The surface that the binder covers is a mixed one: the exposed side of a helix, a stretch of strand and several loops, with aromatic rings, small nonpolar patches and charged side chains close together. It belongs to a bacterial tRNA (guanosine(18)-2'-O)-methyltransferase, an enzyme that methylates a ribose in tRNA; the sequence shown may be one domain of it. The binder is a nanobody, which meets its target mainly through three loops, CDR1, CDR2 and CDR3. The structures are modelled, and every verdict on binding here comes from a computed estimate of the interface, not from a measurement.

Target sequence: MQQWEKLLNEKKLSIEEQQRLWDFLSHYITPRRKTLFQEKIAHRTYHITVVVEDIYQERNASAVVRSAECFGVQSVHIIENHNEYKIAKGIAKGADKWVDLHIYDQKEQNNTEVCLQSLKAQGYRLVATTPHQDDCYIHELDLRYPTAFIMGGEKDGLTPTAMEMADAYVKIPIYGFTESFNLSVATAIILYESTRRLHQSDIKWQLSEELRLRKLIEWTLKSVSDANKLLARFFEEQASNAN
Starting nanobody sequence: EVQLQASGGGLVQAGGSLRLSCAASGRIDSDFAVAWFRQAPGKEREFVTAIYRFGDYTSYTDSVKGRFTISRDNAKNTVYLEMNSLKPEDTAVYYCATRDPNEPGNYREADALQYWGQGTQVTVSS

Folding the sequences together gives this model.
Amino acid sequence: MQQWEKLLNEKKLSIEEQQRLWDFLSHYITPRRKTLFQEKIAHRTYHITVVVEDIYQERNASAVVRSAECFGVQSVHIIENHNEYKIAKGIAKGADKWVDLHIYDQKEQNNTEVCLQSLKAQGYRLVATTPHQDDCYIHELDLRYPTAFIMGGEKDGLTPTAMEMADAYVKIPIYGFTESFNLSVATAIILYESTRRLHQSDIKWQLSEELRLRKLIEWTLKSVSDANKLLARFFEEQASNAN
Amino acid sequence: EVQLQASGGGLVQAGGSLRLSCAASGRIDSDFAVAWFRQAPGKEREFVTAIYRFGDYTSYTDSVKGRFTISRDNAKNTVYLEMNSLKPEDTAVYYCATRDPNEPGNYREADALQYWGQGTQVTVSS
């Protein structure tokens, strides 16, 4: 986690303070970049998120992050119970610039349980994606509430922990002899169909004003060369101007 | 808009029991999530327990595990907090709170909760 990121989390800025910070930071990016950020933030959502359990190949994990970013799914959760592969660290080097990448890789805990308990505490419905359960098709899934799709690893599928904690099960219709899609393809199909349905609905999937400001601030800090110094300067100037 | 009403507080001797209620009204689903927070004099609000949507998932702060039980009656849109083996350290104003169910947010963090009930005083004498 970057130093500026820790500081932002500790400060717990009000909406007004975030607006002032965004106004300050926007002077350090081009007007074109600022316009692009404002355009893209309008399509971001936390209403859908994706969890990937125990990926064996960095390429599949990177494709999941890219698909989430392309569809405006703002957060991605990577569970790594087998630290010998270290795939989650490779992903963090480049794929996470525009999305919230959460990595669960501690050796002395059930990372699946920790991740899924956290998502439940945030109000997510946990939906396991599996071609072997007849719960419902992705196009029929109830999306009224925040939904976290749990995608299984390439080799072993979903763990018993993930299956037990799931609130529902969803599948993609398959009409061929092949009984499953590649993980990254299945994820793209799930995210495409779910976001398509959200965009056509009256569900409030867009970010609140406060979340928009927070992401705009974060995207800008990721885009400048001296983010830690700029943030520190802002807080020094705010303290001097506190009137 | 969601309205919450916490009730059931009172004075009780250490080792005693109380049952708090959080009744919800307004634009709320029958399986709504609720968090309980408490605030002792001179302290910040602290998380006590929550019951979440979908199934009977619950969480508790360590100091109340095994003594407090949270439950939900969806037919009455009411959440209950059964408090047993009460200690003087449990003395506080207890609040129930929730957030818009269509937006994710951490029910364990007071800043993430949008709708707050009026508090109910719990006093545990030694």

Residues are numbered sequentially along each chain. In the starting model, CDR2 lays Tyr52 and Tyr57 against the helix at the target's Lys120, with Tyr52 also reaching Ala121. Arg53 rests on the target's Tyr145, and Phe54 sits among Tyr124, Arg125, Tyr145 and Asp167. In CDR3, Gly105 and Tyr107 pair backbone to backbone with the target's Gln122 and Ala121, Pro104 contacts Tyr46, Tyr124 and Pro146, and Asp111 forms a salt bridge with Lys12. From CDR1, Asp29 hydrogen-bonds to Tyr145. Each variant below is built on the baseline, the best design so far, and it is worth guessing each result before reading on.

The first variant puts valine in place of Pro104, the CDR3 residue that touches the target's Tyr46, Tyr124 and Pro146. It is a better predicted binder than the starting design, so Val104 enters the baseline. Valine touches the same three residues. Both side chains are small and nonpolar, which suits this pocket, but the contacts do not show why valine is preferred.

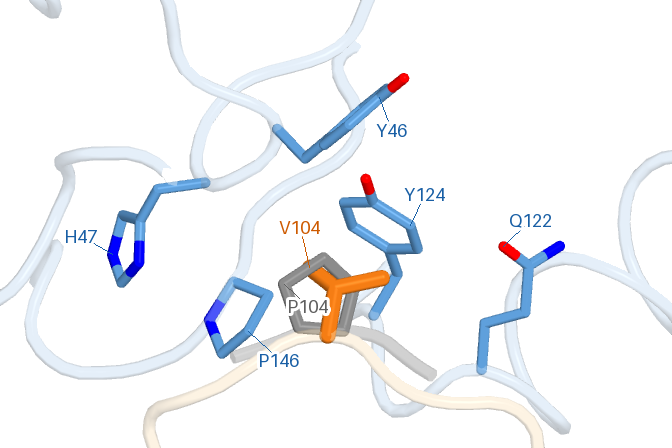
Close-up of valine in place of Pro104, with the target's Tyr46, His47, Gln122, Tyr124 and Pro146; the old side chain is gray, the new one orange and the target's residues blue. In every panel, a dashed line is a polar contact in that particular model; the discussion ignores those that don't recur across predictions.

The next variant carries two mutations: phenylalanine in place of Tyr57 in CDR2, and tryptophan in place of Tyr107 in CDR3. Tyr57 lies against the target's Gln117 and Lys120, while Tyr107 holds its backbone pairing with Ala121. Predicted affinity is lower, and the baseline stays as it was. Phe57 keeps both of its neighbors, and Trp107 keeps the pairing while adding side-chain contact with Ala121 and Gln122. More contact is evidently not enough here. Losing the tyrosine hydroxyl at 57 may matter, but the two mutations cannot be separated.

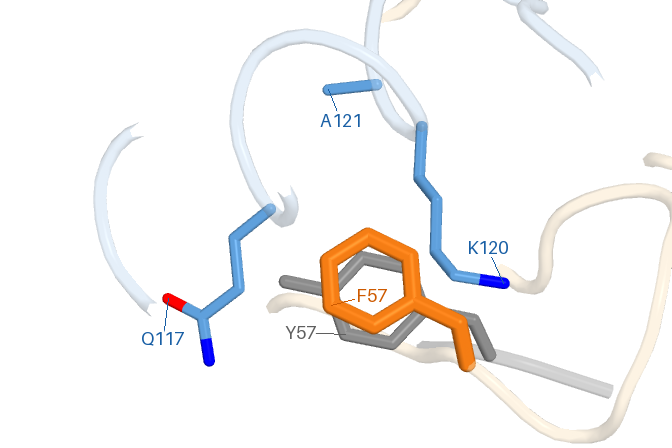
Close-up of phenylalanine in place of Tyr57, with the target's Gln117, Lys120 and Ala121.

Now threonine in place of Ile28 in CDR1 is combined with tyrosine in place of Asn102 in CDR3. Ile28 has no steady contact with the target, and Asn102 only grazes His47, Arg144, Tyr145, Pro146 and Lys204. By the model, this variant is more likely to bind than the baseline, and both mutations are carried forward. Thr28 still touches nothing, whereas Tyr102 settles against the target's Arg144 and Tyr145. The larger aromatic side chain probably helps by filling out that contact, although threonine's share remains untested.

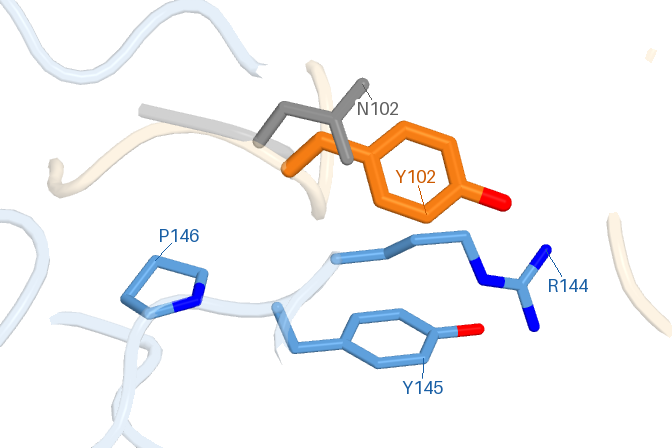
Close-up of tyrosine in place of Asn102, with the target's Arg144, Tyr145 and Pro146.

Leucine in place of Arg99 tests the start of CDR3, at a residue with no steady contact with the target. The mutation is predicted to weaken binding severely, so Arg99 stays. Leu99 touches nothing either, but nearby Pro101 loses its contact with the target's Tyr145. The effect is therefore probably indirect, with the change from a charged to a nonpolar side chain disturbing the loop.

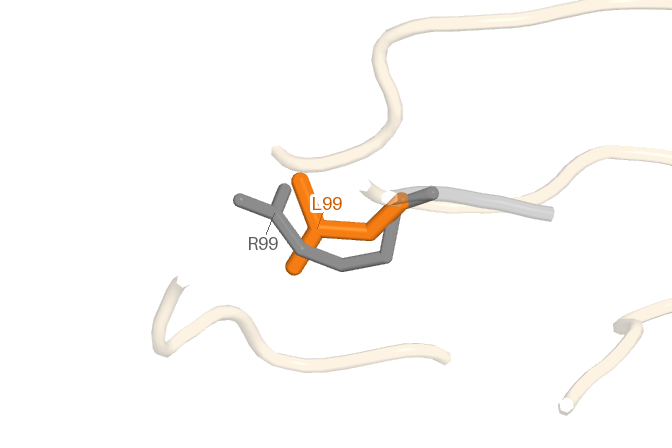
Close-up of leucine in place of Arg99, with no target residue close enough to be drawn.

In CDR1, isoleucine in place of Asp31 also changes a residue that makes no steady contact. It is computed to be highly unfavorable, and the baseline is unchanged. Ile31 remains out of contact, while its neighbor Phe32 gains a contact with the target's Gly123. That gain does not explain the loss, and nothing else in the contacts does.

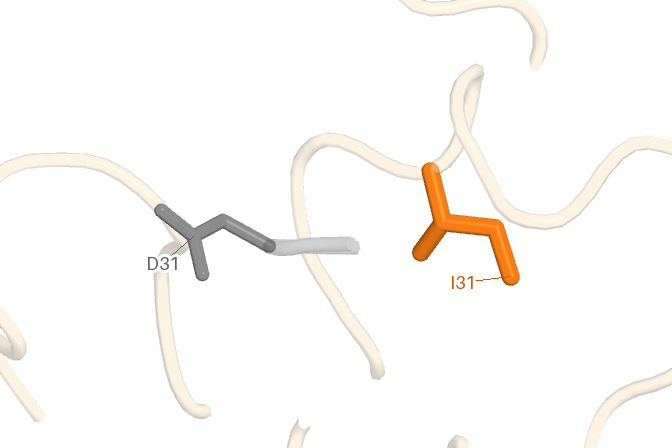
Close-up of isoleucine in place of Asp31, with the old binder laid onto the new pose and no target residue close enough to be drawn.

Another pair follows: glutamine in place of Arg53, which rests on the target's Tyr145, and arginine in place of Tyr107, which pairs through its backbone with Ala121. This variant is a far poorer predicted binder, and neither mutation is kept. The model places the nanobody differently on the target: Gln53 has no steady contact, and Arg107 now pairs through its backbone with the target's Leu101 and Ile103. With the whole pose changed, the loss cannot be assigned to either mutation.

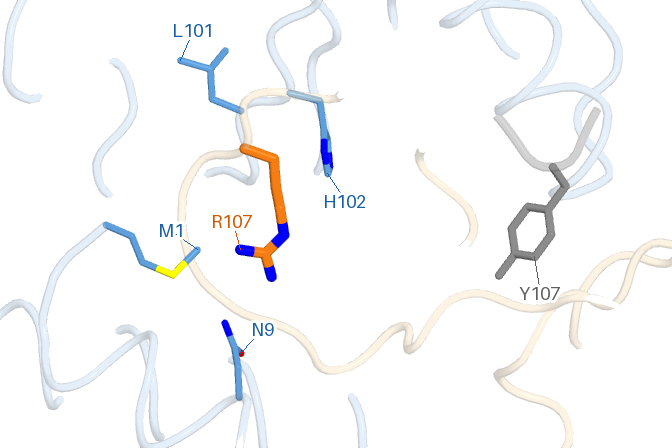
Close-up of arginine in place of Tyr107, with the old binder laid onto the new pose and the target's Met1, Asn9, Leu101 and His102.

Glycine in place of Asp56 removes a charged side chain from CDR2, at a position with no steady contact with the target. The mutation is predicted to strengthen binding, and Gly56 joins the baseline. It makes no contact of its own, so the interface offers no direct explanation. Glycine may let the loop adopt a more suitable shape, but that is only a possibility.

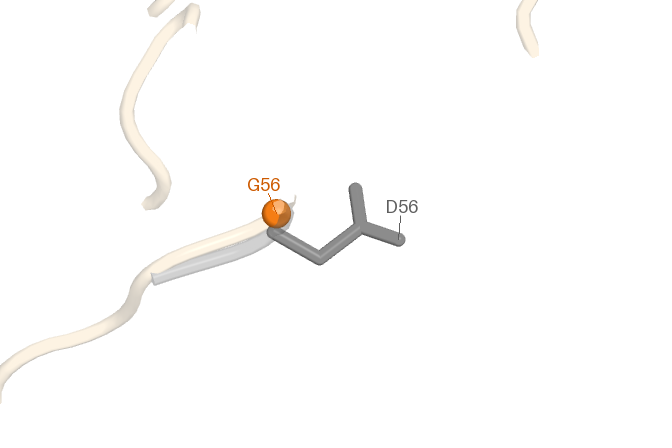
Close-up of glycine in place of Asp56, with no target residue close enough to be drawn.

The following variant joins tyrosine in place of Phe54 to alanine in place of Gly105. Phe54 touches the target's Tyr124, Arg125, Tyr145 and Asp167; Gly105 pairs through its backbone with Gln122. Predicted affinity is much lower, and the baseline stands. Both new residues keep the listed contacts of the old ones, and Asp29 gains a hydrogen bond to the target's Tyr145. Elsewhere, however, Tyr57 loses its hydrogen bond to Gln117, Asn106 its contact with Gln122, and Arg108 its contact with Ala121. These losses may contribute, but they do not reveal which mutation is responsible.

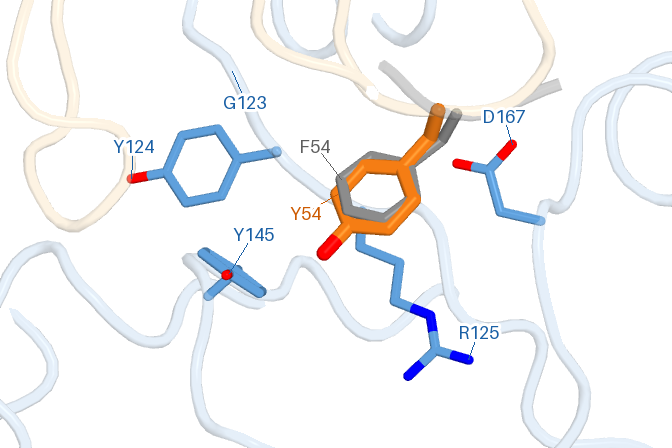
Close-up of tyrosine in place of Phe54, with the target's Gly123, Tyr124, Arg125, Tyr145 and Asp167.

Leucine in place of Phe54 tests the same CDR2 position alone, against the same four target residues. By the model, it is much less likely to bind than the baseline, which keeps phenylalanine. Leu54 holds on to Arg125 and Asp167 but loses both tyrosines, Tyr124 and Tyr145. Nearby, Tyr57 gives up Gln117 and hydrogen-bonds instead to the backbone of the target's Glu164. Leucine is nonpolar but not aromatic, so the missing ring is a likely part of the cost.

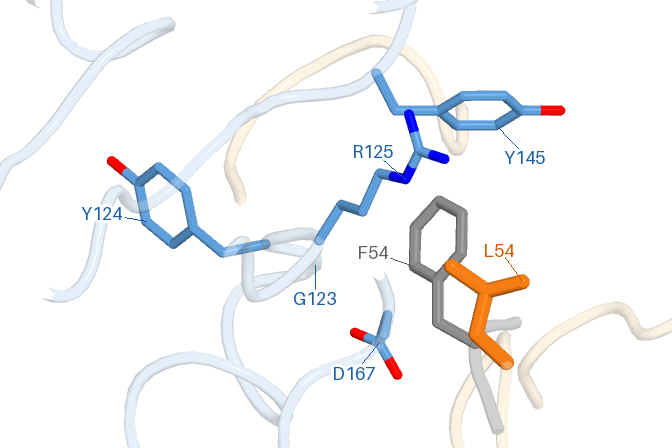
Close-up of leucine in place of Phe54, with the target's Gly123, Tyr124, Arg125, Tyr145 and Asp167.

Glutamine in place of Tyr57 now comes with tryptophan in place of Tyr107. In the baseline, Tyr57 hydrogen-bonds to the target's Gln117 and also touches Lys120 and Met165, while Tyr107 pairs with Ala121. The combination is computed to be unfavorable and is not carried forward. Gln57 keeps Lys120 and hydrogen-bonds to the backbone of Met165, and Trp107 keeps its pairing and rests on Ala121. Thr58 gains a backbone hydrogen bond to Gln117, but Phe54 loses Tyr124 and Asn106 loses Gln122. Glutamine can hydrogen-bond but has no aromatic ring, which may be why it replaces tyrosine poorly, though tryptophan may share the blame.

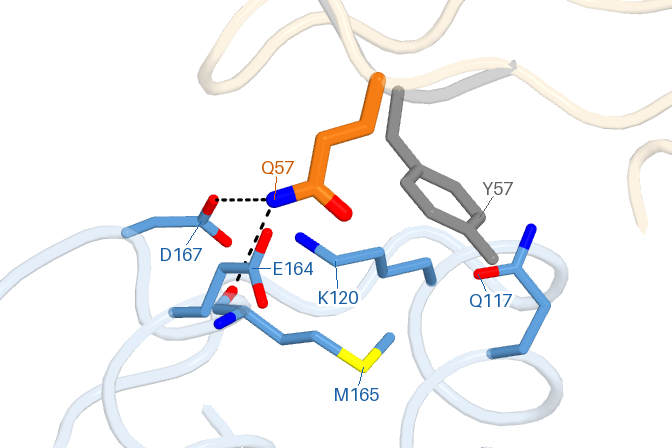
Close-up of glutamine in place of Tyr57, with the target's Gln117, Lys120, Glu164, Met165 and Asp167.

Methionine in place of Pro101 changes a CDR3 residue that rests on the target's Tyr145. It is a poorer predicted binder, and proline remains. Met101 still touches Tyr145, so the contact alone does not account for the result. Proline is the more rigid residue, and the loop may depend on that.

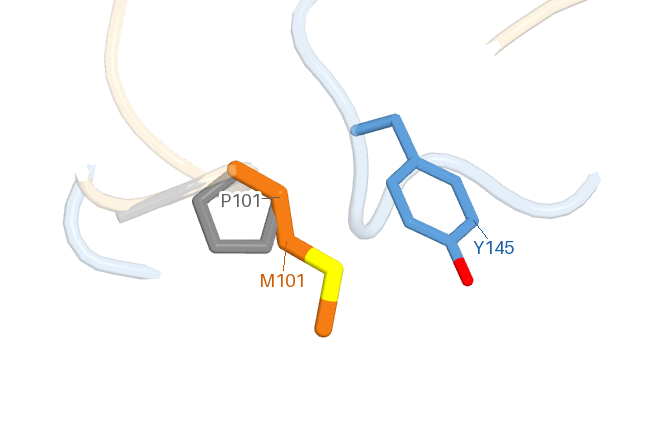
Close-up of methionine in place of Pro101, with the target's Tyr145.

Serine in place of Val104 returns to the pocket formed by the target's Tyr46, Tyr124 and Pro146. The mutation is predicted to weaken binding, and Val104 is retained. Ser104 keeps Tyr124 and Pro146 but loses Tyr46. Serine is smaller and more polar than valine, a likely disadvantage among these neighbors.

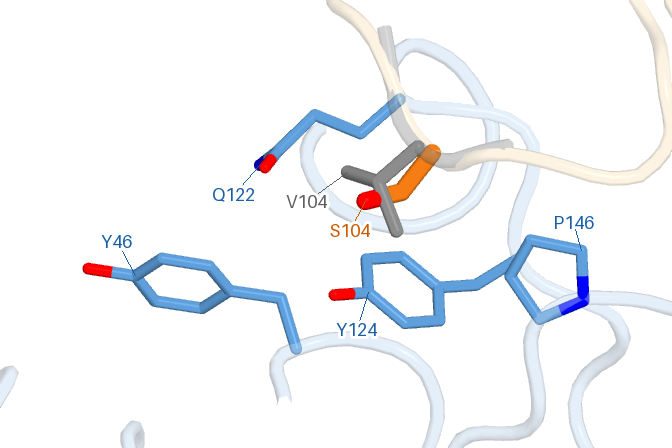
Close-up of serine in place of Val104, with the target's Tyr46, Gln122, Tyr124 and Pro146.

Glutamine in place of Tyr57 appears again, this time with leucine in place of Gly105. The old residues provide the hydrogen bond to the target's Gln117, with contacts to Lys120 and Met165, and the backbone pairing with Gln122. Predicted affinity is far lower, leaving the baseline untouched. Gln57 touches Lys120 and Met165 and hydrogen-bonds to the backbone of Met165, and Leu105 keeps the pairing. Phe54 gains a hydrogen bond from its backbone to Lys120, but Glu103 loses its salt bridge with Lys204 and Asn106 its contact with Gln122. The lost charge pairing is a plausible cost, whichever mutation brings it about.

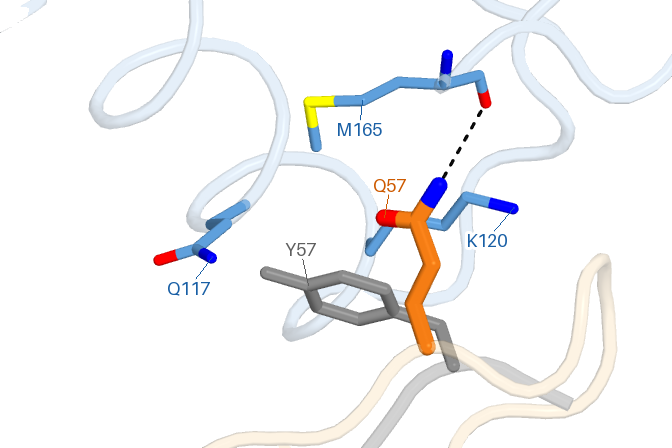
Close-up of glutamine in place of Tyr57, with the target's Gln117, Lys120 and Met165.

Two neighboring CDR3 mutations come next: tyrosine in place of Gly105 and isoleucine in place of Tyr107, at the two positions that pair through their backbones with the target's Gln122 and Ala121. The pair is computed to be strongly unfavorable, and both original residues stay. Both pairings survive, with Tyr105 adding contact with Gln122 and Gly123, and Ile107 with Ala121. Meanwhile Tyr57 loses Gln117 and Asn106 loses Gln122. The bulk added at 105 may disturb its surroundings, but isoleucine cannot be excluded as the cause.

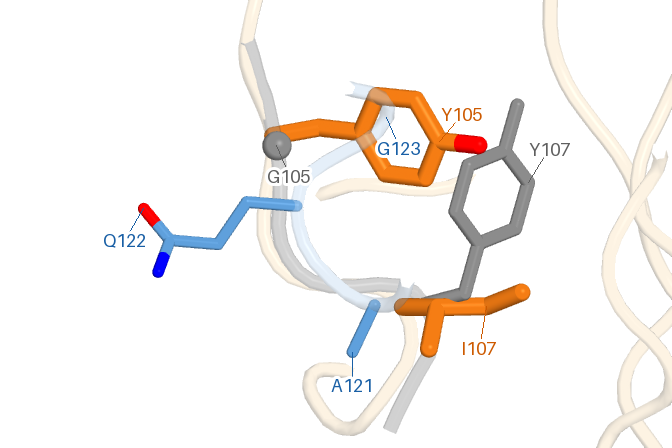
Close-up of tyrosine in place of Gly105 and isoleucine in place of Tyr107, with the target's Ala121, Gln122 and Gly123.

Lysine in place of Pro101 puts a long, charged side chain where proline touches the target's Tyr145. By the model, this variant is less likely to bind, and the baseline keeps Pro101. Lys101 still reaches Tyr145, and Phe54 gains a backbone hydrogen bond to Lys120. Against that, Tyr57 loses Gln117 and Glu103 loses its salt bridge with Lys204. As with methionine, the loss of proline's rigidity is a reasonable suspect.

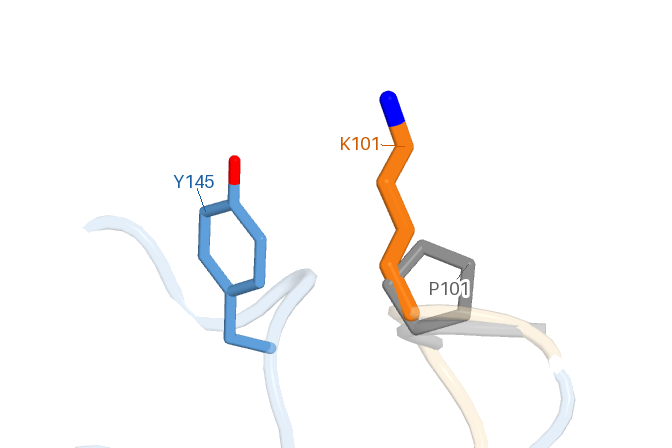
Close-up of lysine in place of Pro101, with the target's Tyr145.

Methionine in place of Arg53 tests the CDR2 residue resting on the target's Tyr145, now without a partner mutation. It is predicted to weaken binding greatly, so arginine is kept. Met53 still touches Tyr145, but Tyr57 loses both its hydrogen bond and its contact with Gln117. Methionine has no charge, and the loss of arginine's positive charge may matter more than the retained contact.

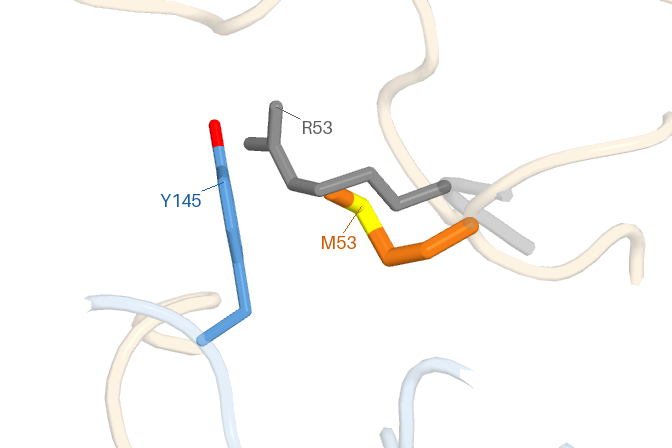
Close-up of methionine in place of Arg53, with the target's Tyr145.

The last variant combines glutamate in place of Phe54 with leucine in place of Glu103. Phe54 occupies its site among Tyr124, Arg125, Tyr145 and Asp167, and Glu103 forms a salt bridge with the target's Lys204. This is a much poorer predicted binder, and the baseline stands. The model does not settle on a trustworthy placement, so there are no new contacts to interpret. One mutation replaces an aromatic ring with a negative charge and the other removes a charge that pairs with lysine; either could be harmful.

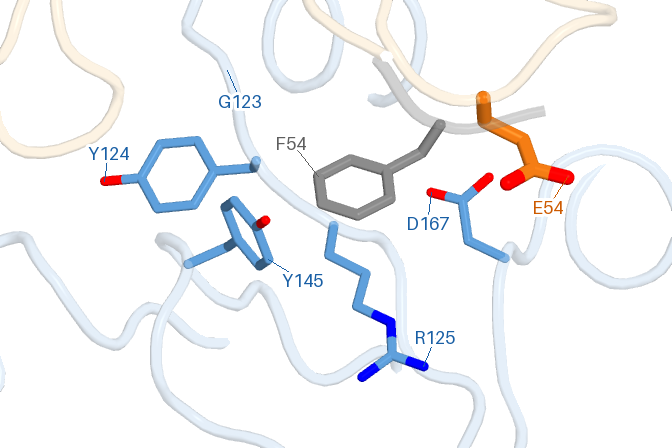
Close-up of glutamate in place of Phe54, with the variant laid onto the earlier design's pose and the target's Gly123, Tyr124, Arg125, Tyr145 and Asp167.

The overall best is therefore the baseline reached with Gly56, which also carries Thr28, Tyr102 and Val104. Its predicted affinity is much higher than that of the starting design, and its modelled interface is a confident one.

Final nanobody sequence: EVQLQASGGGLVQAGGSLRLSCAASGRTDSDFAVAWFRQAPGKEREFVTAIYRFGGYTSYTDSVKGRFTISRDNAKNTVYLEMNSLKPEDTAVYYCATRDPYEVGNYREADALQYWGQGTQVTVSS

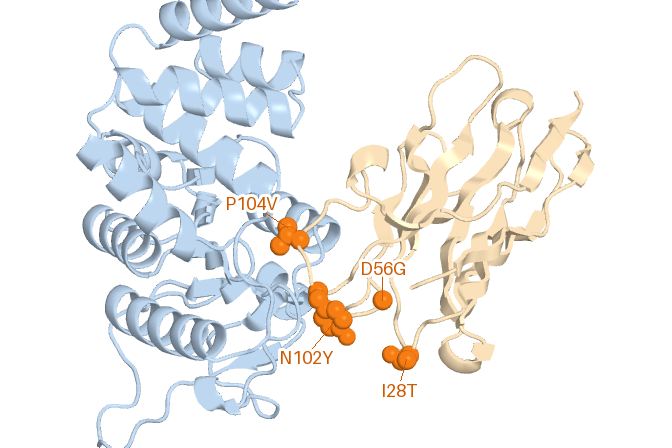
The whole final complex, with the target in pale blue, the binder in pale orange and the side chains that differ from the start as orange spheres.

What does this target want from a binder? The predictions favor an aromatic residue at 54, specifically phenylalanine, among the target's Tyr124, Arg125, Tyr145 and Asp167. Leucine alone fares far worse there; tyrosine and glutamate also do, though each was tried with a second mutation. Position 53 favors arginine against Tyr145, and position 57 appears to favor tyrosine, which can both hydrogen-bond to Gln117 and lie against the helix, though its replacements were never tested alone.

In CDR3, the predictions favor proline at 101, a small nonpolar side chain at 104, with valine ahead of proline and serine, and probably tyrosine at 102. Glutamate at 103 is worth keeping for its salt bridge with the target's Lys204. Glycine at 105 and tyrosine at 107 are the safer choices, since every variant that changes either one is predicted to be worse, even when the backbone pairing survives; because those mutations always came in company, the individual costs remain uncertain.

What to avoid is judging a mutation by its own contacts alone. Arg99 and Asp31 touch nothing steadily, yet replacing either with a nonpolar residue is predicted to be very costly, while glycine at 56 helps without touching the target at all.